The target is the outer-membrane lipoprotein carrier protein from Pseudoalteromonas.

Target sequence: MMKKTLFSSLIGLSSLFLSQAVFADAAIELKAKLSEMTTFKASFTQKVTDEQGEVLQTGSGNLALAQPLKIHWQQQEPDSTMLVSDGHRAYYYDEFAEQVTIMASLNLIETTPFVLLTTNAKTQWEKYQVSKTKDNYKIIPKSTTDSQVESLELQFNTDKQLSKILVVDLSGQLTEFKFSDIKLNGSLDSNLFNFTIPEHVVIDDQTQSE

Starting minibinder: MSEEARRLIERYLELVADNFKPVRTLFFSEEITERYLRRLRERLERKARAGSEEAMRKMREYLRRH

Structure prediction before any mutation:
Amino acid sequence: MMKKTLFSSLIGLSSLFLSQAVFADAAIELKAKLSEMTTFKASFTQKVTDEQGEVLQTGSGNLALAQPLKIHWQQQEPDSTMLVSDGHRAYYYDEFAEQVTIMASLNLIETTPFVLLTTNAKTQWEKYQVSKTKDNYKIIPKSTTDSQVESLELQFNTDKQLSKILVVDLSGQLTEFKFSDIKLNGSLDSNLFNFTIPEHVVIDDQTQSE
Amino acid sequence: MSEEARRLIERYLELVADNFKPVRTLFFSEEITERYLRRLRERLERKARAGSEEAMRKMREYLRRH
């Protein structure tokens, strides 16, 4: 009688302990998941809505990501613009304005949780907390004074591909990015992350103090 | 600079700021955004004071498309 009671108590404690371990680390789980994504390439559509659900803007383009800190963002709608990060410098090219803005890559992306898609650096990951609901990971900055967004949510499809990003900005507007034609860990043209400054553009160099 | 040029620059920059918002949401701090829009305004104002017909025509074209 006593041995059966002790055995049941030990089993109960073990189950409780294991359950707590599973809940502890949505951030660790997401970090592992994104670390397996060495490259990402997709087409996107975007939609901005206000707090009442009214559509303010739509757009489209293409995105490529590679570790570490490499970004190729080509907007087609509403404007033809391009953002390229080579991991050290980032270039924002506004075709219509004929202007290139130059930034340090880290300064560009460290103000939003989007940086977590392009780096596993502890100094970036420890700025955020992560919660999980099913296949959705919500990323919230630990300090609101250091972020330009309220939250960023990553949604994965049934094929375990990143298929949607939802961003709530500090004004309460929601931006949805839907991905299609998704390619994970494929070979990418290295020229996607090498920006050549066009002739006849104005340079807005933001790597220097004013 | 003429009152027409001033109004044109203001309308153009309002639309640029609206179209810039999705990129800003993911990639640009408030500081980078403010500096970008301010320097663009300053450049357009210099062109308007210099009487650039090309700059005025391009802004009108942008507003017509959007």

Every structure and binding effect here comes from a computational prediction, and none is measured.

## Mutant 1: Arg24Ala + Glu30Asp

We begin with two mutations in the binder. Arg24, in helix 1, has no steady contact with the target, while Glu30, in helix 2, makes a backbone hydrogen bond to target Gln148.

The pair is predicted to be advantageous and becomes the current lead. Asp30 keeps the bond and also rests against Gln148, Ala24 makes no lasting contact, and binder Val23 and Phe28 now meet target Leu83. The binder may be seated more snugly, but we cannot divide the credit from this comparison.

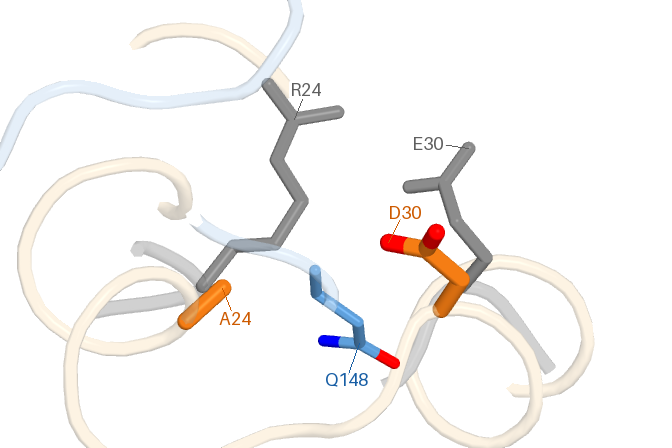
Arg24Ala + Glu30Asp with target Gln148, showing old side chains in gray, new ones in orange and target residues in blue. These views use one predicted model apiece and draw its polar contacts as dashes; only those that persist from model to model count as bonds in the text.

## Mutant 2: Arg39Phe

Further along helix 2, we put a ring in place of Arg39, which forms salt bridges with target Asp204 and Glu210.

Predicted binding is stronger, so we carry Phe39 forward. It lies across target Gln99, Val202, Ile203 and Asp204. Covering this partly hydrophobic patch is probably worth more than the salt bridges, which must compete with water.

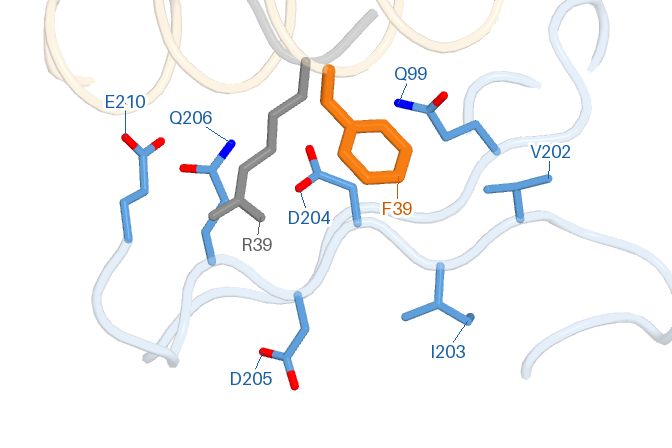
Arg39Phe with target Gln99, Val202, Ile203, Asp204 and Glu210.

## Mutant 3: Val23Thr + Asp30Pro

In the current lead, Val23 in helix 1 sits against target Trp73, Leu83 and Tyr92, and Asp30 bonds to target Gln148.

Changing both is predicted to be tolerated, with no gain, so the lead stays. Thr23 trades the nonpolar contacts for a hydrogen bond to target Gln75, which may compensate. Pro30, lacking an amide hydrogen, loses the backbone bond but still touches Gln148.

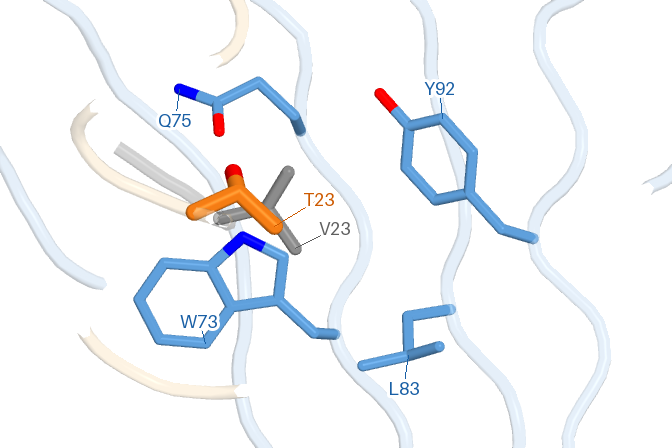
Val23Thr with target Trp73, Gln75, Leu83 and Tyr92.

## Mutant 4: Asp30Glu

Now we return Asp30, the binder's neighbour of target Gln148, to glutamate.

Predicted binding is essentially unchanged, and we keep aspartate. Glu30 retains only the backbone bond, so the extra packing seems to matter little. That hints that Arg24Ala mattered more in the first pair, although the background now differs and Ala24's contacts offer no explanation.

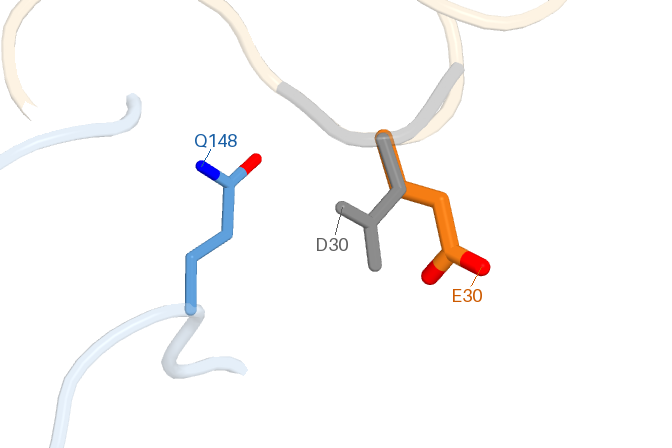
Asp30Glu beside target Gln148.

## Mutant 5: Leu26Tyr + Phe28Glu

Binder Leu26, late in helix 1, nestles against target Trp73, Phe114 and Phe177. Phe28, in the following loop, contacts target Leu83, Tyr92, Met103 and Leu108.

This mutant is expected to be a far weaker binder, and we drop it. Tyr26 keeps leucine's partners, whereas Glu28 abandons the hydrophobic cluster and makes a backbone bond to target Thr111. Replacing that ring with a charge is the likely culprit, though the bulkier tyrosine could contribute.

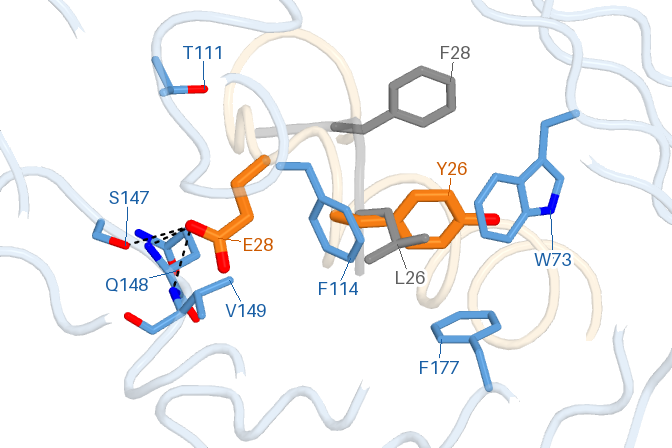
Leu26Tyr + Phe28Glu with target Trp73, Thr111, Phe114, Gln148 and Phe177.

## Mutant 6: Thr25Ile

Thr25, in helix 1, leans on target Val167. What happens if we make it larger and nonpolar?

By the model, the mutant is about as likely to bind, so threonine stays. Ile25 reaches target Val149 and Phe177 as well as Val167, while binder Asn19 loses its packing with target Asp79. Added hydrophobic contact is apparently not enough here.

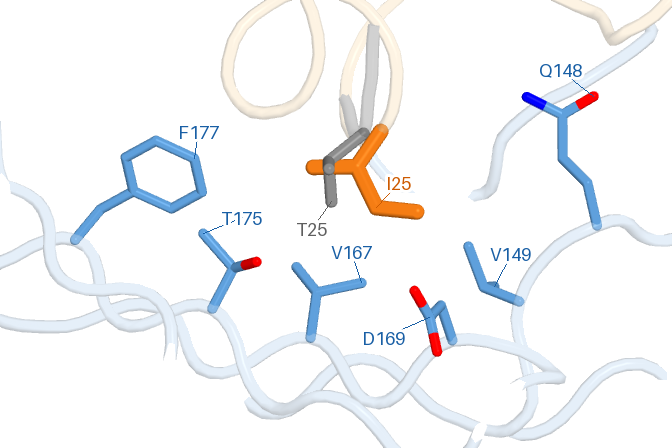
Thr25Ile with target Val149, Val167 and Phe177.

## Mutant 7: Glu61Met

Over in helix 3, binder Glu61 only grazes target Phe96.

Methionine is predicted to be tolerated, and the current lead stands. Met61 does settle against the ring, but binder Tyr12, Lys58 and Tyr62 already contact it, perhaps leaving little to gain.

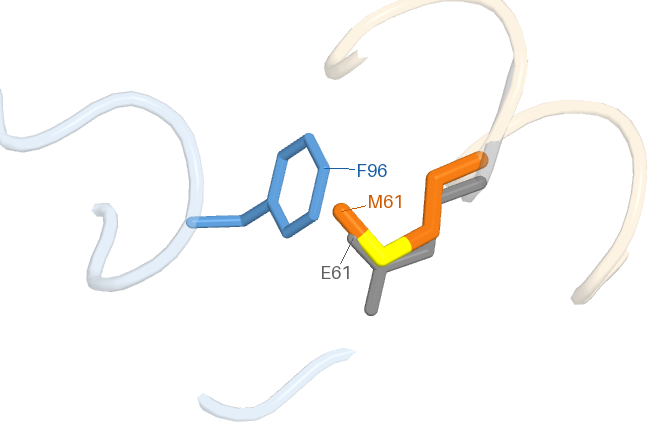
Glu61Met beside target Phe96.

## Mutant 8: Asp30Tyr + Tyr36His

Both mutations fall in helix 2. Asp30 touches target Gln148, while Tyr36 rests on target Tyr92 and hydrogen-bonds to target Asp94.

Predicted binding holds level, and we keep neither. Tyr30 contacts target Gln148 and Leu170; His36 stays on Tyr92 and bonds to target Thr101 instead. Each may be an adequate substitute, or their effects may cancel.

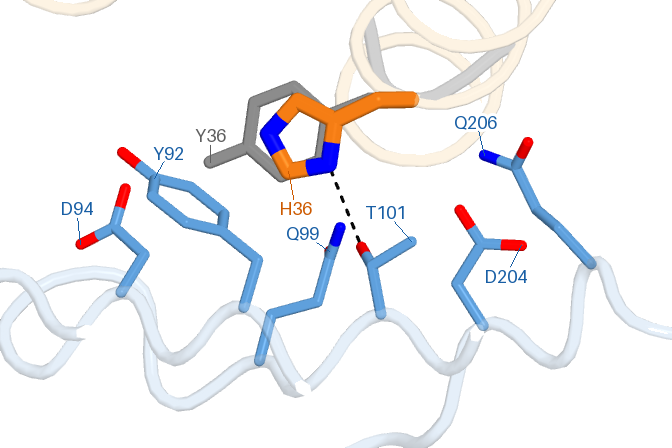
Tyr36His with target Tyr92, Asp94 and Thr101.

## Mutant 9: Leu26Asp

We come back to binder Leu26, among target Trp73, Phe114 and Phe177, and change it alone.

The result is a poorer predicted binder, so leucine remains. Asp26 preserves the backbone bond to target Thr112 and touches both phenylalanines, but loses Trp73. A carboxylate among aromatic rings probably pays for shedding water without finding a charged partner.

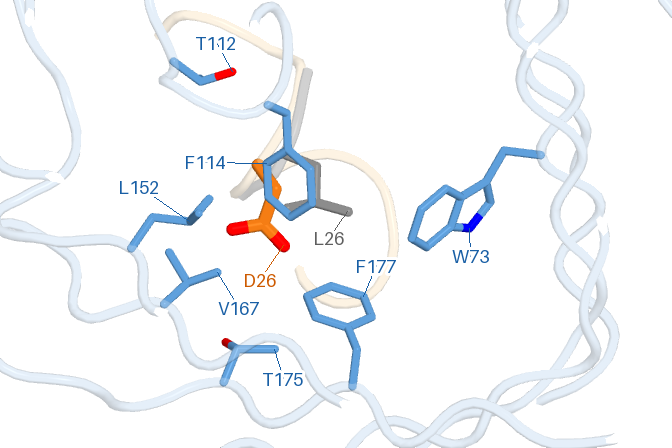
Leu26Asp with target Trp73, Thr112, Phe114 and Phe177.

## Mutant 10: Tyr36Phe

Here we remove just the hydroxyl from binder Tyr36, which contacts target Tyr92 and bonds to target Asp94.

The mutation is predicted to be tolerated, without displacing the current lead. Phe36 still meets Tyr92, and the Asp94 bond is gone. That bond looks dispensable, though new bonds from binder Asn19 to target Gln75 and Asp79 may offset its loss.

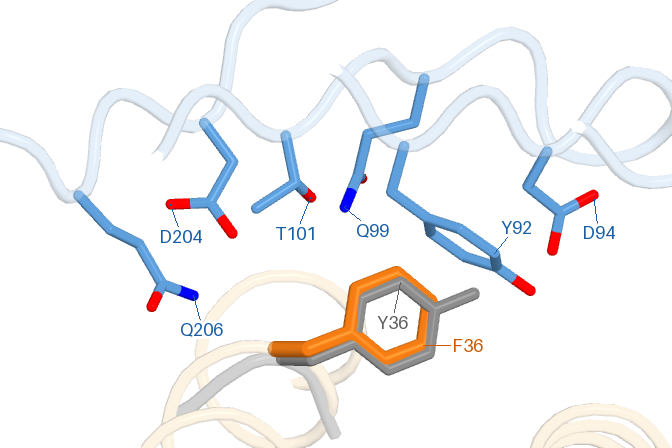
Tyr36Phe with target Tyr92 and Asp94.

## Mutant 11: Phe20Met

Binder Phe20 also touches target Tyr92, from helix 1. We exchange its ring for a flexible, sulfur-containing chain.

This mutant is expected to be a stronger binder and becomes the current lead. Met20 keeps the same partner, and binder Pro22 gains target Trp73 while leaving target Gln57. Methionine may let the helix settle differently, but the contacts alone do not establish why it helps.

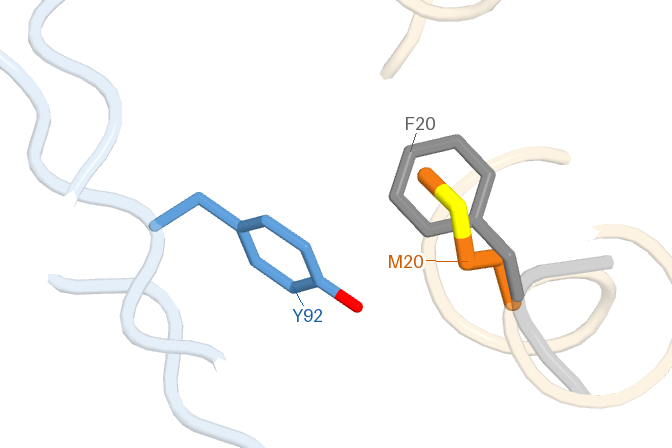
Phe20Met beside target Tyr92.

## Mutant 12: Arg38Val

Next is Arg38, in helix 2, which forms a salt bridge with target Glu210.

With valine, predicted binding is much the same, and we retain arginine. Val38 has no steady partner, so the bridge seems to contribute little, perhaps because binder Arg35 also pairs with Glu210.

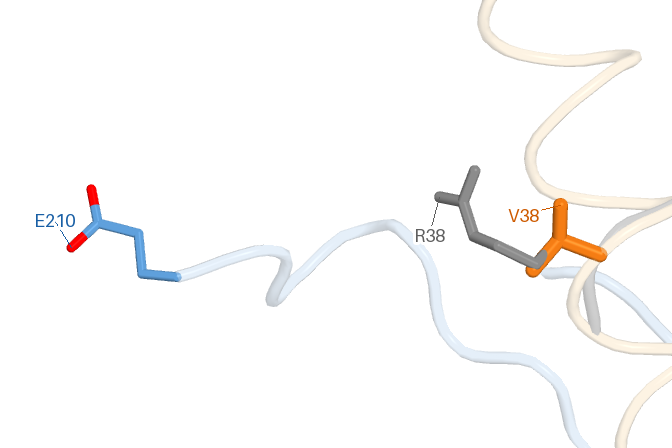
Arg38Val with target Glu210.

## Mutant 13: Asp30Thr

Binder Asp30, with its packing and backbone bond to target Gln148, now becomes threonine.

We get neither a better nor a poorer predicted binder, and the lead is unchanged. Thr30 keeps the backbone bond and adds a side-chain bond to Gln148. This position seems fairly indifferent to its side chain.

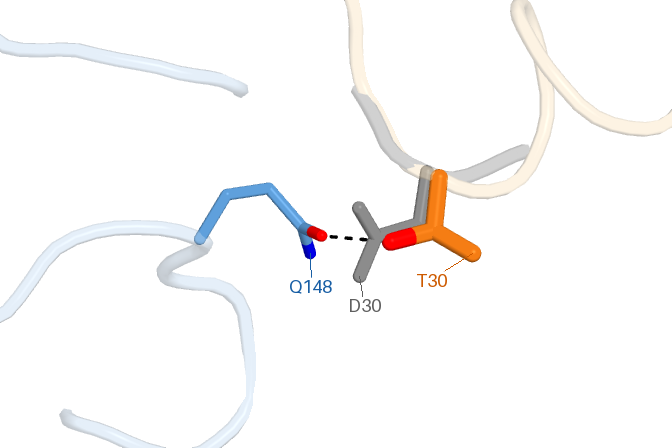
Asp30Thr beside target Gln148.

## Mutant 14: Phe39Leu

Recall that binder Phe39 spans target Gln99, Val202, Ile203 and Asp204. We now try another hydrophobic residue there.

The mutant is less likely to bind, by the model, so phenylalanine stays. Leu39 reaches only Asp204, and binder Ile32 and Arg35 lose hydrogen bonds to target Gln206 and Gln208. The patch seems to need the ring's breadth, beyond simple hydrophobicity.

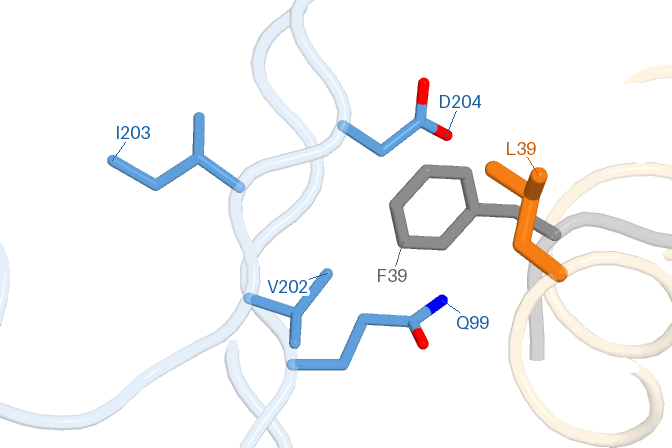
Phe39Leu with target Gln99, Val202, Ile203 and Asp204.

## Mutant 15: Ile32Val + Tyr36Arg

Staying in helix 2, Ile32 touches target Met103 and makes a backbone bond to target Gln206, while Tyr36 engages target Tyr92 and Asp94.

Together the mutations are predicted to be tolerated, and neither is carried forward. Val32 preserves isoleucine's contacts. Arg36 lies along Tyr92 and forms a salt bridge with Asp94, plausibly filling both of tyrosine's roles.

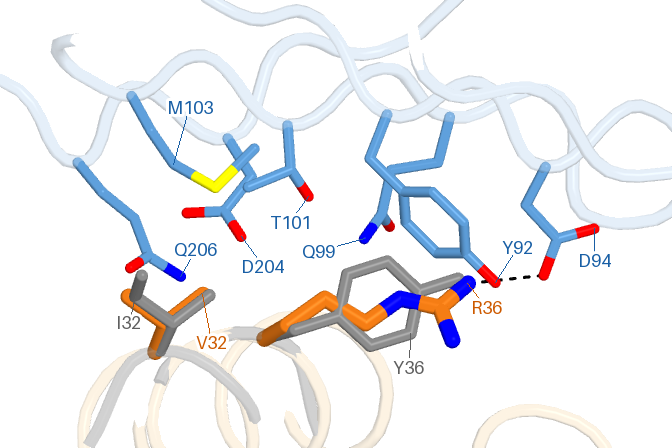
Ile32Val + Tyr36Arg with target Tyr92, Asp94, Met103 and Gln206.

## Mutant 16: Pro22Tyr + Ala24Leu

Here we enlarge two residues in helix 1. Pro22 fits against target Gln46, Trp73 and Gln75, and Ala24 just brushes target Gln148.

Predicted binding is weaker, and we set the pair aside. Leu24 still hardly engages the target. Tyr22 keeps Gln46 but shifts to target Val48 and Gln57, and both it and binder Val23 lose Trp73. Disturbed packing there is a plausible cause, though neither mutation is tested alone.

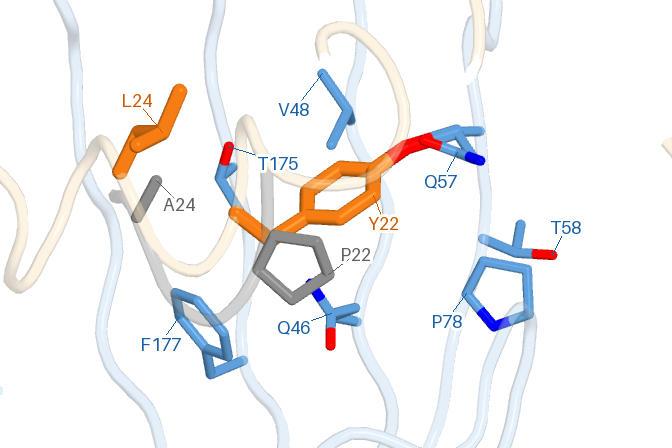
Pro22Tyr + Ala24Leu with target Gln46, Val48 and Gln57.

## Mutant 17: Lys58Thr + Tyr62Leu

In helix 3, Lys58 and Tyr62 both lie against target Phe96. Lys58 also bonds to its backbone and pairs with target Glu98, while Tyr62 hydrogen-bonds to target Asp79.

The combination is predicted to be damaging, so the current lead holds. Thr58 scarcely reaches Phe96, and Leu62 touches it without the Asp79 bond. Binder Tyr12 loses Phe96 too. The shorter side chains probably loosen this region, though we cannot say which matters more.

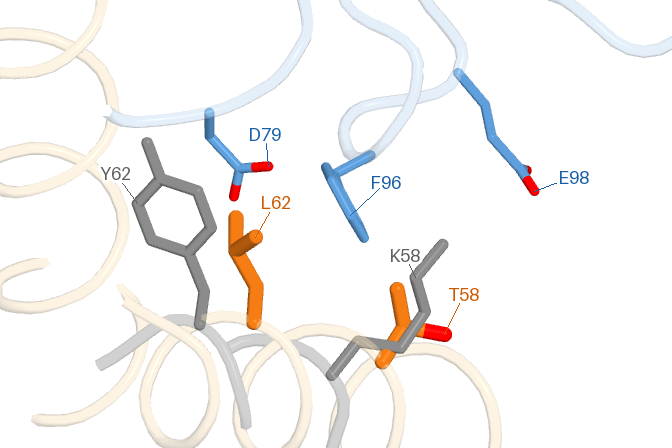
Lys58Thr + Tyr62Leu with target Asp79, Phe96 and Glu98.

## What this target wants

The best design in the series carries Phe20Met + Arg24Ala + Glu30Asp + Arg39Phe. It is expected to be a far stronger binder than the start, and its interface is predicted with confidence.

Final sequence: MSEEARRLIERYLELVADNMKPVATLFFSDEITERYLRFLRERLERKARAGSEEAMRKMREYLRRH

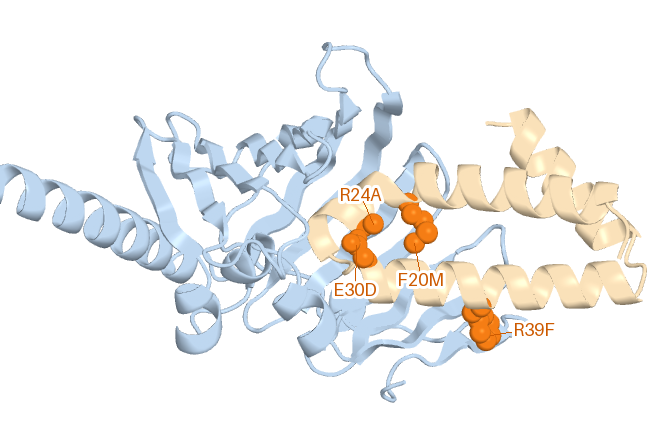
The whole final complex, with the target in pale blue, the binder in pale orange and side chains that differ from the start as orange spheres.

So what should we take away? The predictions favor a nonpolar centre, with binder Leu26, Phe27 and Phe28 against the surface formed by target Trp73, Leu83, Tyr92, Met103, Phe114 and Phe177. Nearby in the binder, they favor methionine over phenylalanine at position 20, and the compact pair Pro22 and Ala24. Helix 2 does best with phenylalanine at 39, spread over target Val202 and Ile203, and helix 3 with Lys58 and Tyr62, which combine packing and polar bonds around target Phe96.

There is more freedom at binder positions 25, 30, 38 and 61, and at 36, where every replacement tried still reaches target Tyr92. What the predictions advise against is putting acidic residues into the nonpolar centre, enlarging 22 and 24 together, shortening 58 and 62 together, or giving up the ring at 39.